Researcher: The binder covers a loop, an adjoining helix and a nearby strand of a bacterial YCII-related domain-containing protein.

The target is: MKFLVSVIDSQTRSPHTPQEIKAIDDFNDKLSAHGQRIFAGGLDSPASAIVFDNRNGANKSSEGPFISSDEFFSGFWIIEAESMEIAKELAAEGSRSCNRKVELRPLLG

The starting binder, an 88-residue minibinder, is: GLSEEEKEVLRENEELFPGDSFKEEMRRMMILRYLAFEIGERYGLSFAKRERFARRLIRAARENPPKSAEEAMEVIEEVLEEFLEENR

In silico complex, binder last:
Amino acid sequence: MKFLVSVIDSQTRSPHTPQEIKAIDDFNDKLSAHGQRIFAGGLDSPASAIVFDNRNGANKSSEGPFISSDEFFSGFWIIEAESMEIAKELAAEGSRSCNRKVELRPLLG
Amino acid sequence: GLSEEEKEVLRENEELFPGDSFKEEMRRMMILRYLAFEIGERYGLSFAKRERFARRLIRAARENPPKSAEEAMEVIEEVLEEFLEENR
């Protein structure tokens, strides 16, 4: 089963510390060692986002994130886990490792 | 300038300069971003200005990757001086 684990950050929260960076790296290595890390990445600032809206031929775009919020996604993992129970454990560990809120969401399929 | 604590972060992460793997590059960028915010805070930069300083620093390091902690300190000093001059 595949899941998206999104890291949630805020506009006033400081960058990851060197200790958090090491913990994230260790978590990534653990995921890879168990075949559970499909892909991961950091996301740039919400200010770098562009929204395209072509529903019903609207041909519109706008600078910035699709929703104005103090919180935003700053990174993610796409993980492989045998069950939702295992995925929850991995997401909780990811949250501890990066010292951030995370959202666990199953992929369709 | 960099504080002694900030210089020590670079020395403790010497292996990331230049660091050849994707993993090392990512860690280098995260360390540089952390330092940009620490330095920016000491210079009284707003959160938005710390973000812009961090972006400029990361761009400079990608275009001409420092090959040592000492070279990284020099890149940070140069970008900081330019940034402060432009944002007085």

How do they meet?

Modeller: Mostly through the binder's second helix, which lies against the target's Pro15 to Pro18, Ile21, and acidic Asp25 and Asp29. Every structure and binding effect here is computed, not measured.

Researcher: Does binding go down if we change the binder's tyrosine 34 to asparagine and phenylalanine 47 to threonine?

Modeller: Yes, the prediction drops sharply, with no reliable placement of the binder. Tyr34 originally rests on target Thr17 and Pro18, and Phe47 on target Gln11 to Arg13. Both rings go at once, so this candidate cannot separate their effects.

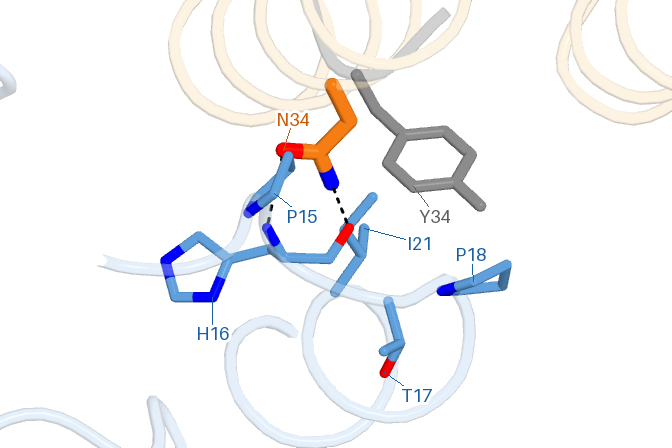
Tyrosine 34 to asparagine near target Thr17 and Pro18, with the old side chain gray, the new orange and target residues blue. Here and below, any dashes link polar atoms that lie close in one sampled model; the text goes by what most predictions agree on, which may be fewer bonds.

Researcher: Will arginine 27 to isoleucine with tyrosine 34 to leucine engage the target more strongly?

Modeller: No, far less strongly in the prediction, and again the pose is uncertain. Isoleucine cannot keep Arg27's salt bridge to target Asp25, and leucine lacks Tyr34's flat face, a natural partner for proline. The starting binder remains the working design.

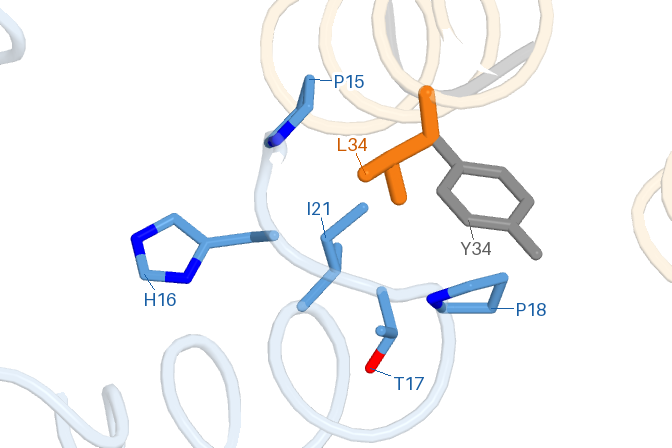
Tyrosine 34 to leucine, overlaid on the earlier pose beside target Thr17 and Pro18.

Researcher: How do lysine 23 to arginine and phenylalanine 47 to threonine affect recognition?

Modeller: Predicted recognition improves greatly, and this becomes the working design. Arg23 keeps lysine's salt bridges to target Asp25 and Asp29, while its broader tip hydrogen-bonds to the Asp25 backbone and touches Asn28, despite the target's positive Arg37 nearby. Binder Phe22 now meets target Phe39. Thr47 makes no lasting contact, so that ring appears dispensable.

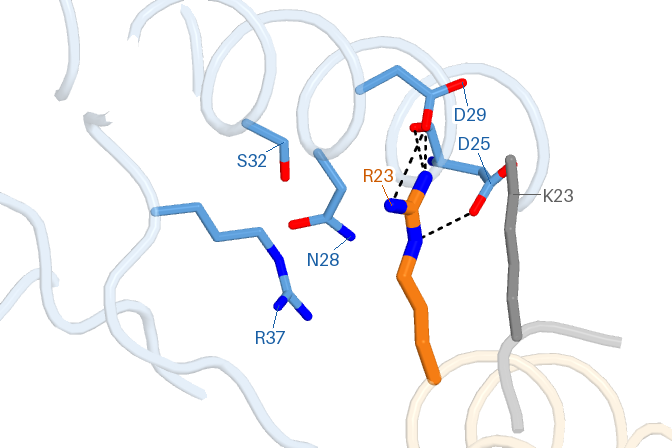
Lysine 23 to arginine among target Asp25, Asn28, Asp29 and Arg37.

Researcher: Do arginine 23 to lysine and methionine 30 to serine raise, lower or preserve binding?

Modeller: They lower predicted binding greatly. Lysine keeps the salt bridges but not arginine's extra contacts. Met30 spans target His16 and Ile21, whereas serine reaches only Ile21. Binder Phe22 and Met26 also leave the target strand, at Phe39 and Gly41.

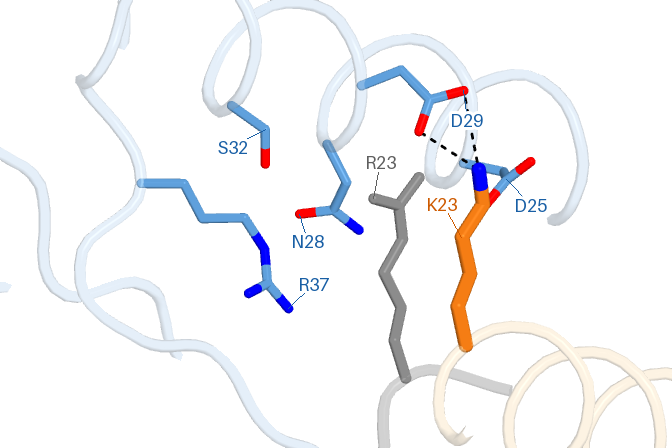
Arginine 23 to lysine beside target Asp25 and Asp29.

Researcher: Does binding fall with arginine 23 to methionine and methionine 30 to alanine?

Modeller: Yes, it is predicted to fall steeply. Uncharged Met23 touches target Asn28 but forms no salt bridges, and little Ala30 misses target His16. Either loss could contribute.

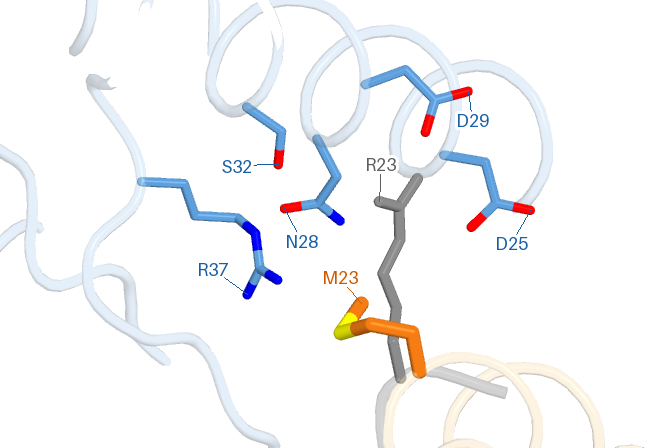
Arginine 23 to methionine near target Asp25, Asn28 and Asp29.

Researcher: Will phenylalanine 22 to histidine and methionine 30 to glutamine give a stronger hold?

Modeller: No, a weaker one is expected. His22 slips off target Phe39, and Gln30 keeps Ile21 but loses His16. Binder Arg23, though unchanged, loses its backbone hydrogen bond and its contact with target Asn28. These surfaces seem to prefer less polar partners.

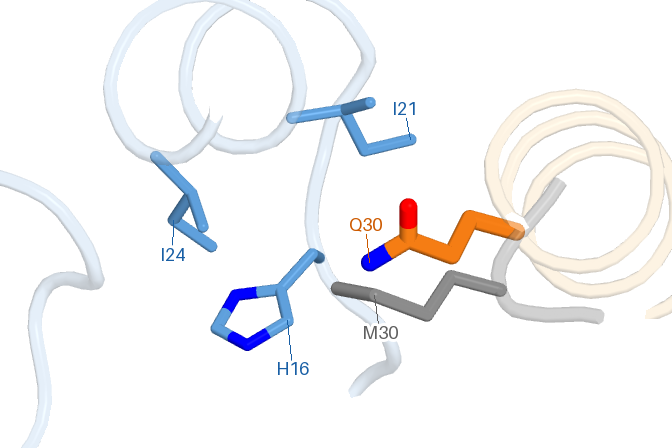
Methionine 30 to glutamine among target His16, Ile21 and Ile24.

Researcher: What happens to recognition with arginine 23 to lysine and methionine 30 to glutamate?

Modeller: It suffers badly in the model. Lys23 again retains the salt bridges without the extra contacts, Glu30 touches only target Ile21, and binder Phe22 and Met26 leave the strand. A charge beside that greasy isoleucine is plausibly unwelcome too.

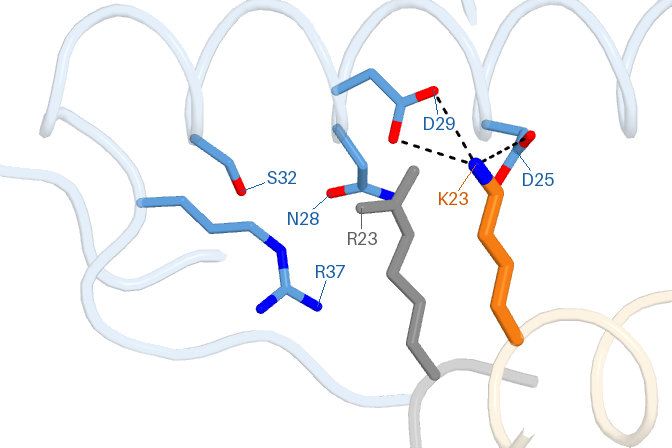
Arginine 23 to lysine by target Asp25, Asn28 and Asp29.

Researcher: Which way does binding move with arginine 27 to lysine and phenylalanine 37 to glutamate?

Modeller: Predicted binding is preserved, and the working design stays. Lys27, like arginine, lies against target Ile21 and pairs with Asp25, while Glu37 still touches target Pro15. Binder Phe22 gains target Gly41, and binder Arg62 pairs with target Asp44, without net benefit.

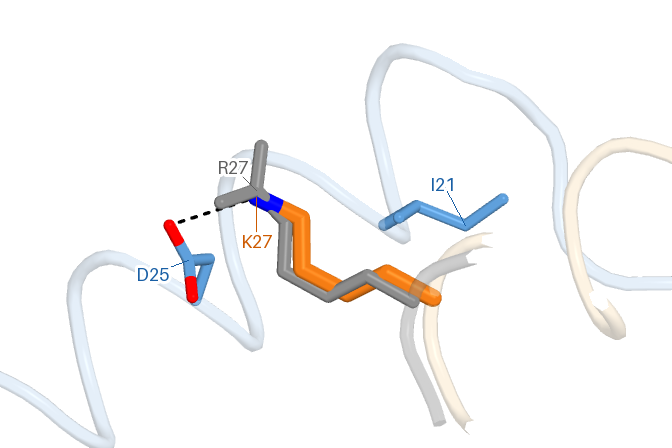
Arginine 27 to lysine beside target Ile21 and Asp25.

Researcher: Do we lose binding with arginine 27 to threonine and arginine 55 to threonine?

Modeller: No, the prediction stays level, so neither is kept. Thr27 only grazes target Ile21 and Asp25, losing the salt bridge. Thr55 gives up already marginal contacts with target Asp44 and Ser48. Binder Arg62 pairs with Asp44 and may compensate, but neither replaced arginine looks essential.

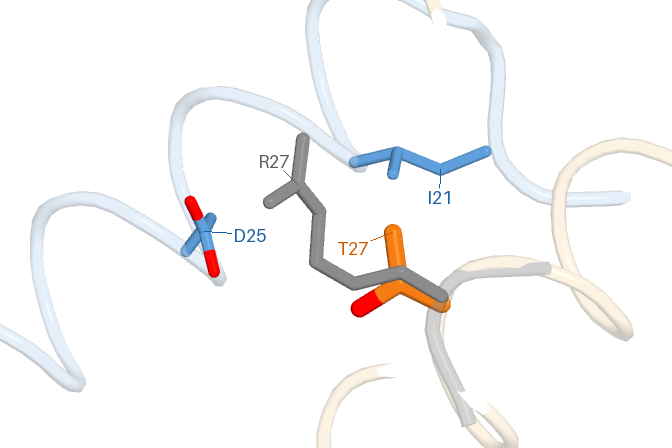
Arginine 27 to threonine near target Ile21 and Asp25.

Researcher: Will valine 9 to methionine and methionine 26 to glutamine tighten the interaction?

Modeller: No, it is modelled as about equally strong. Met9, in the first helix, touches target Pro18 as valine does. Gln26 stays on target Gly41 and adds a hydrogen bond to the Gly42 backbone, perhaps only repaying the cost of shedding water. Neither carries forward.

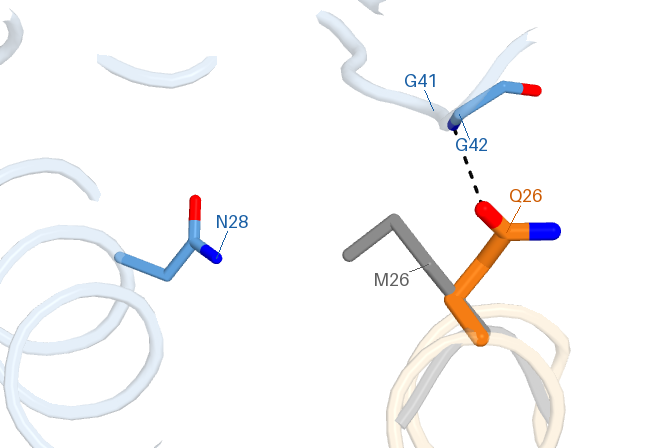
Methionine 26 to glutamine beside target Gly41 and Gly42.

Researcher: How does recognition respond to arginine 27 to lysine with isoleucine 31 to arginine?

Modeller: Predicted recognition suffers. Lys27 keeps its salt bridge to target Asp25 but leaves Ile21. Ile31 nestles against target Pro18 and Ile21, whereas Arg31 loses Pro18, and contacts gained elsewhere do not compensate. Since Lys27 is tolerated in another candidate, I suspect the charge at 31, on a nonpolar patch.

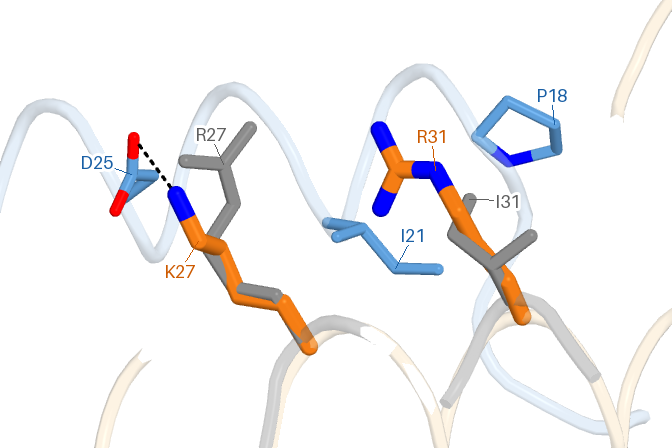
Arginine 27 to lysine and isoleucine 31 to arginine near target Pro18, Ile21 and Asp25.

Researcher: Is binding raised, lowered or preserved by tyrosine 34 to asparagine and arginine 55 to histidine?

Modeller: It is predicted to be much lower, with no dependable pose. Arg55 only brushes the target and seems replaceable. Every candidate lacking Tyr34 has an uncertain pose, suggesting that its ring on target Thr17 and Pro18 anchors the binder.

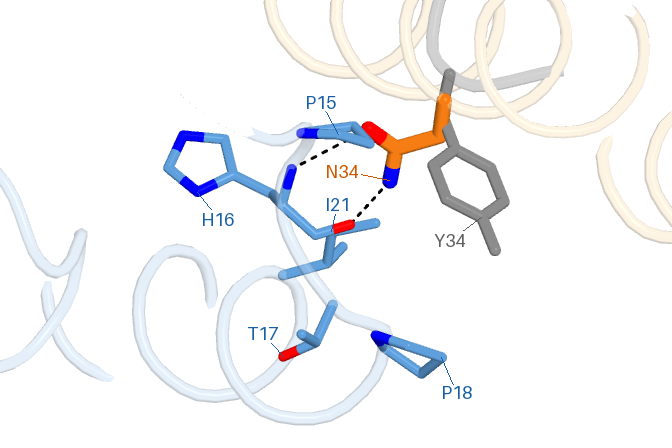
Tyrosine 34 to asparagine beside the target loop from Pro15 to Pro18.

Researcher: Does binding go down with valine 9 to tyrosine and methionine 26 to phenylalanine?

Modeller: No, the prediction goes up instead, making this the working design. Tyr9 keeps the contact with target Pro18. Phe26 covers target Gly42 as well as Gly41, and binder Phe22 also reaches Gly41. Glycines leave backbone exposed for a flat ring to lie on, which may explain the gain, though Tyr9 could share the credit.

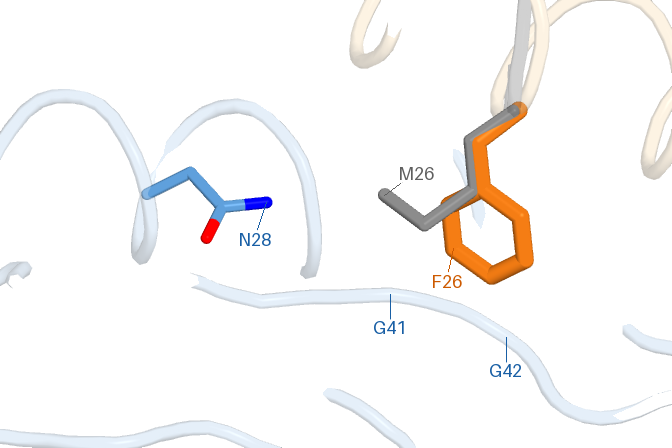
Methionine 26 to phenylalanine over target Gly41 and Gly42.

Researcher: Will arginine 23 to aspartate and arginine 55 to leucine engage the target more strongly?

Modeller: No, less strongly, as modelled. Asp23 pairs with target Arg37 but abandons Asp25, Asn28 and Asp29, apparently a poor trade. Leu55 loses the hydrogen bond Arg55 now makes to target Ser48, and binder Met30 leaves target His16.

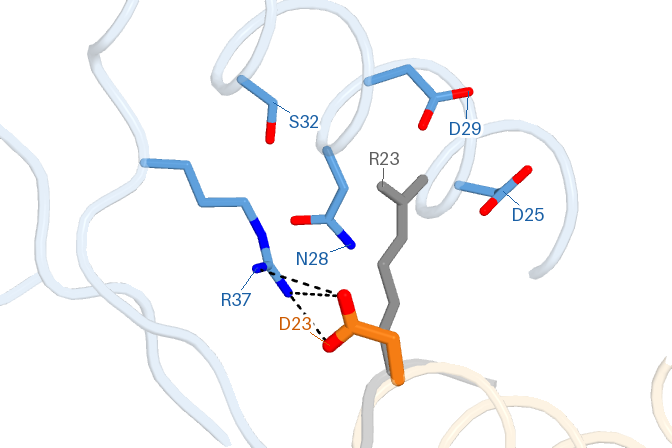
Arginine 23 to aspartate among target Asp25, Asp29 and Arg37.

Researcher: What do phenylalanine 22 to tryptophan and phenylalanine 37 to isoleucine do for recognition?

Modeller: Predicted recognition suffers greatly. Trp22 keeps target Phe39 but loses Gly41, while Ile37 still touches target Pro15. The larger ring may fit poorly, but these modest contact differences do not explain so large a drop.

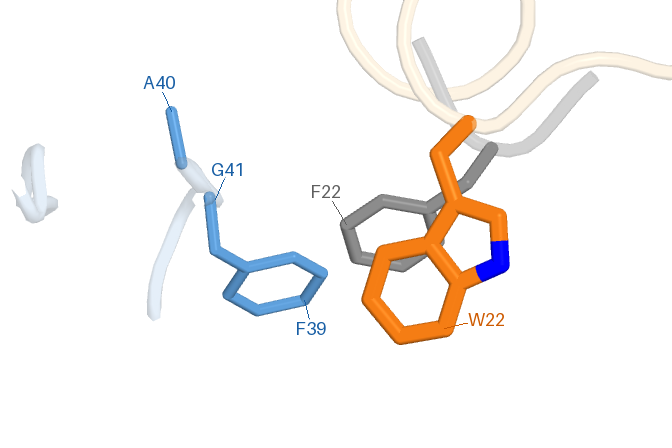
Phenylalanine 22 to tryptophan by target Phe39, Ala40 and Gly41.

Researcher: Do arginine 23 to phenylalanine and phenylalanine 26 to isoleucine raise, lower or preserve binding?

Modeller: They lower it sharply in the prediction. Phe23 leans on target Arg37 and Ala40, leaving both aspartates without this partner. Branched Ile26 touches target Gly41 but not Gly42, so salt bridges and flat packing go together.

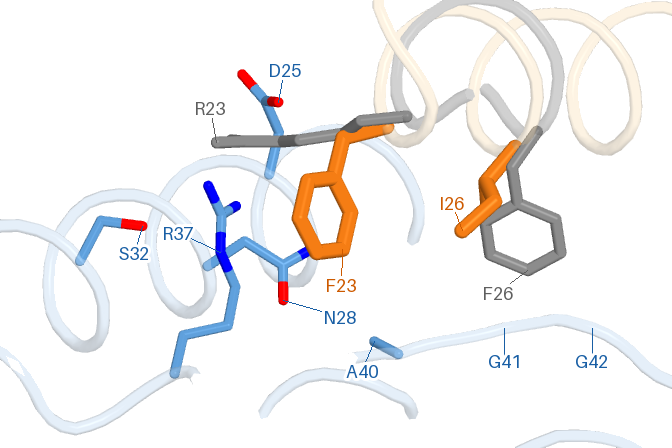
Arginine 23 to phenylalanine and phenylalanine 26 to isoleucine near target Asp25, Arg37, Ala40, Gly41 and Gly42.

Researcher: Does binding drop with arginine 23 to asparagine and phenylalanine 37 to methionine?

Modeller: Yes, a large drop is predicted. Asn23 hydrogen-bonds to target Asn28 and Asp29 but loses Asp25 and both salt bridges. Met37 stays on target Pro15, and binder Phe22 gains target Ala40. Neutral hydrogen bonds probably cannot substitute for arginine here.

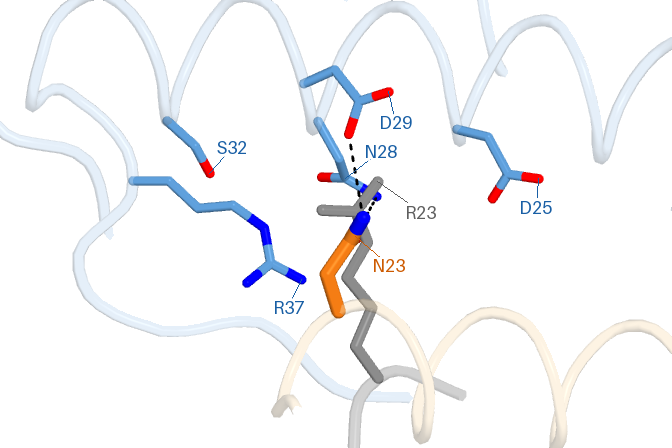
Arginine 23 to asparagine beside target Asp25, Asn28 and Asp29.

Researcher: Which design comes out best, and what does this target want?

Modeller: The best carries valine 9 to tyrosine, lysine 23 to arginine, methionine 26 to phenylalanine and phenylalanine 47 to threonine. It is predicted to bind far better than the start, with a confidently modelled interface.

Its sequence is: GLSEEEKEYLRENEELFPGDSFREEFRRMMILRYLAFEIGERYGLSTAKRERFARRLIRAARENPPKSAEEAMEVIEEVLEEFLEENR

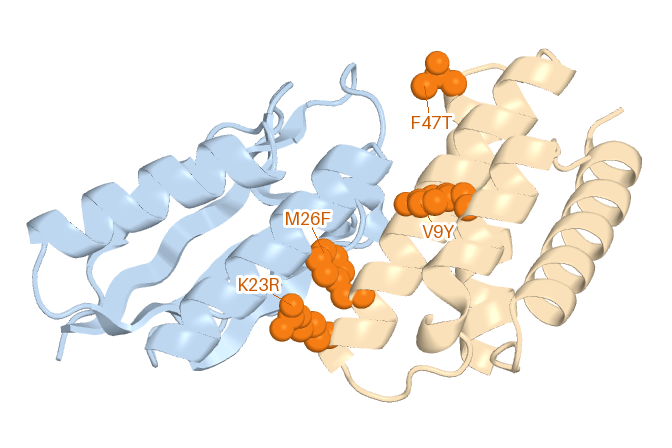
The final complex, target pale blue and binder pale orange, with side chains that differ from the start as orange spheres.

Modeller: Changes come in pairs, so individual roles are inferred. The predictions favor binder Arg23 against target Asp25, Asn28 and Asp29, and phenylalanines at 22 and 26 over the strand from Phe39 to Gly42. They favor Tyr34 on target Thr17 and Pro18, with Tyr9 alongside, long nonpolar Met30 across target His16, Ile21 and Ile24, and Ile31 against Ile21. Binder positions 27, 37, 47 and 55 look more forgiving. Avoid replacing Arg23, even with lysine, removing the ring at 34, putting short or polar side chains at 30, adding charge at 31, or swapping Phe22 for histidine or tryptophan.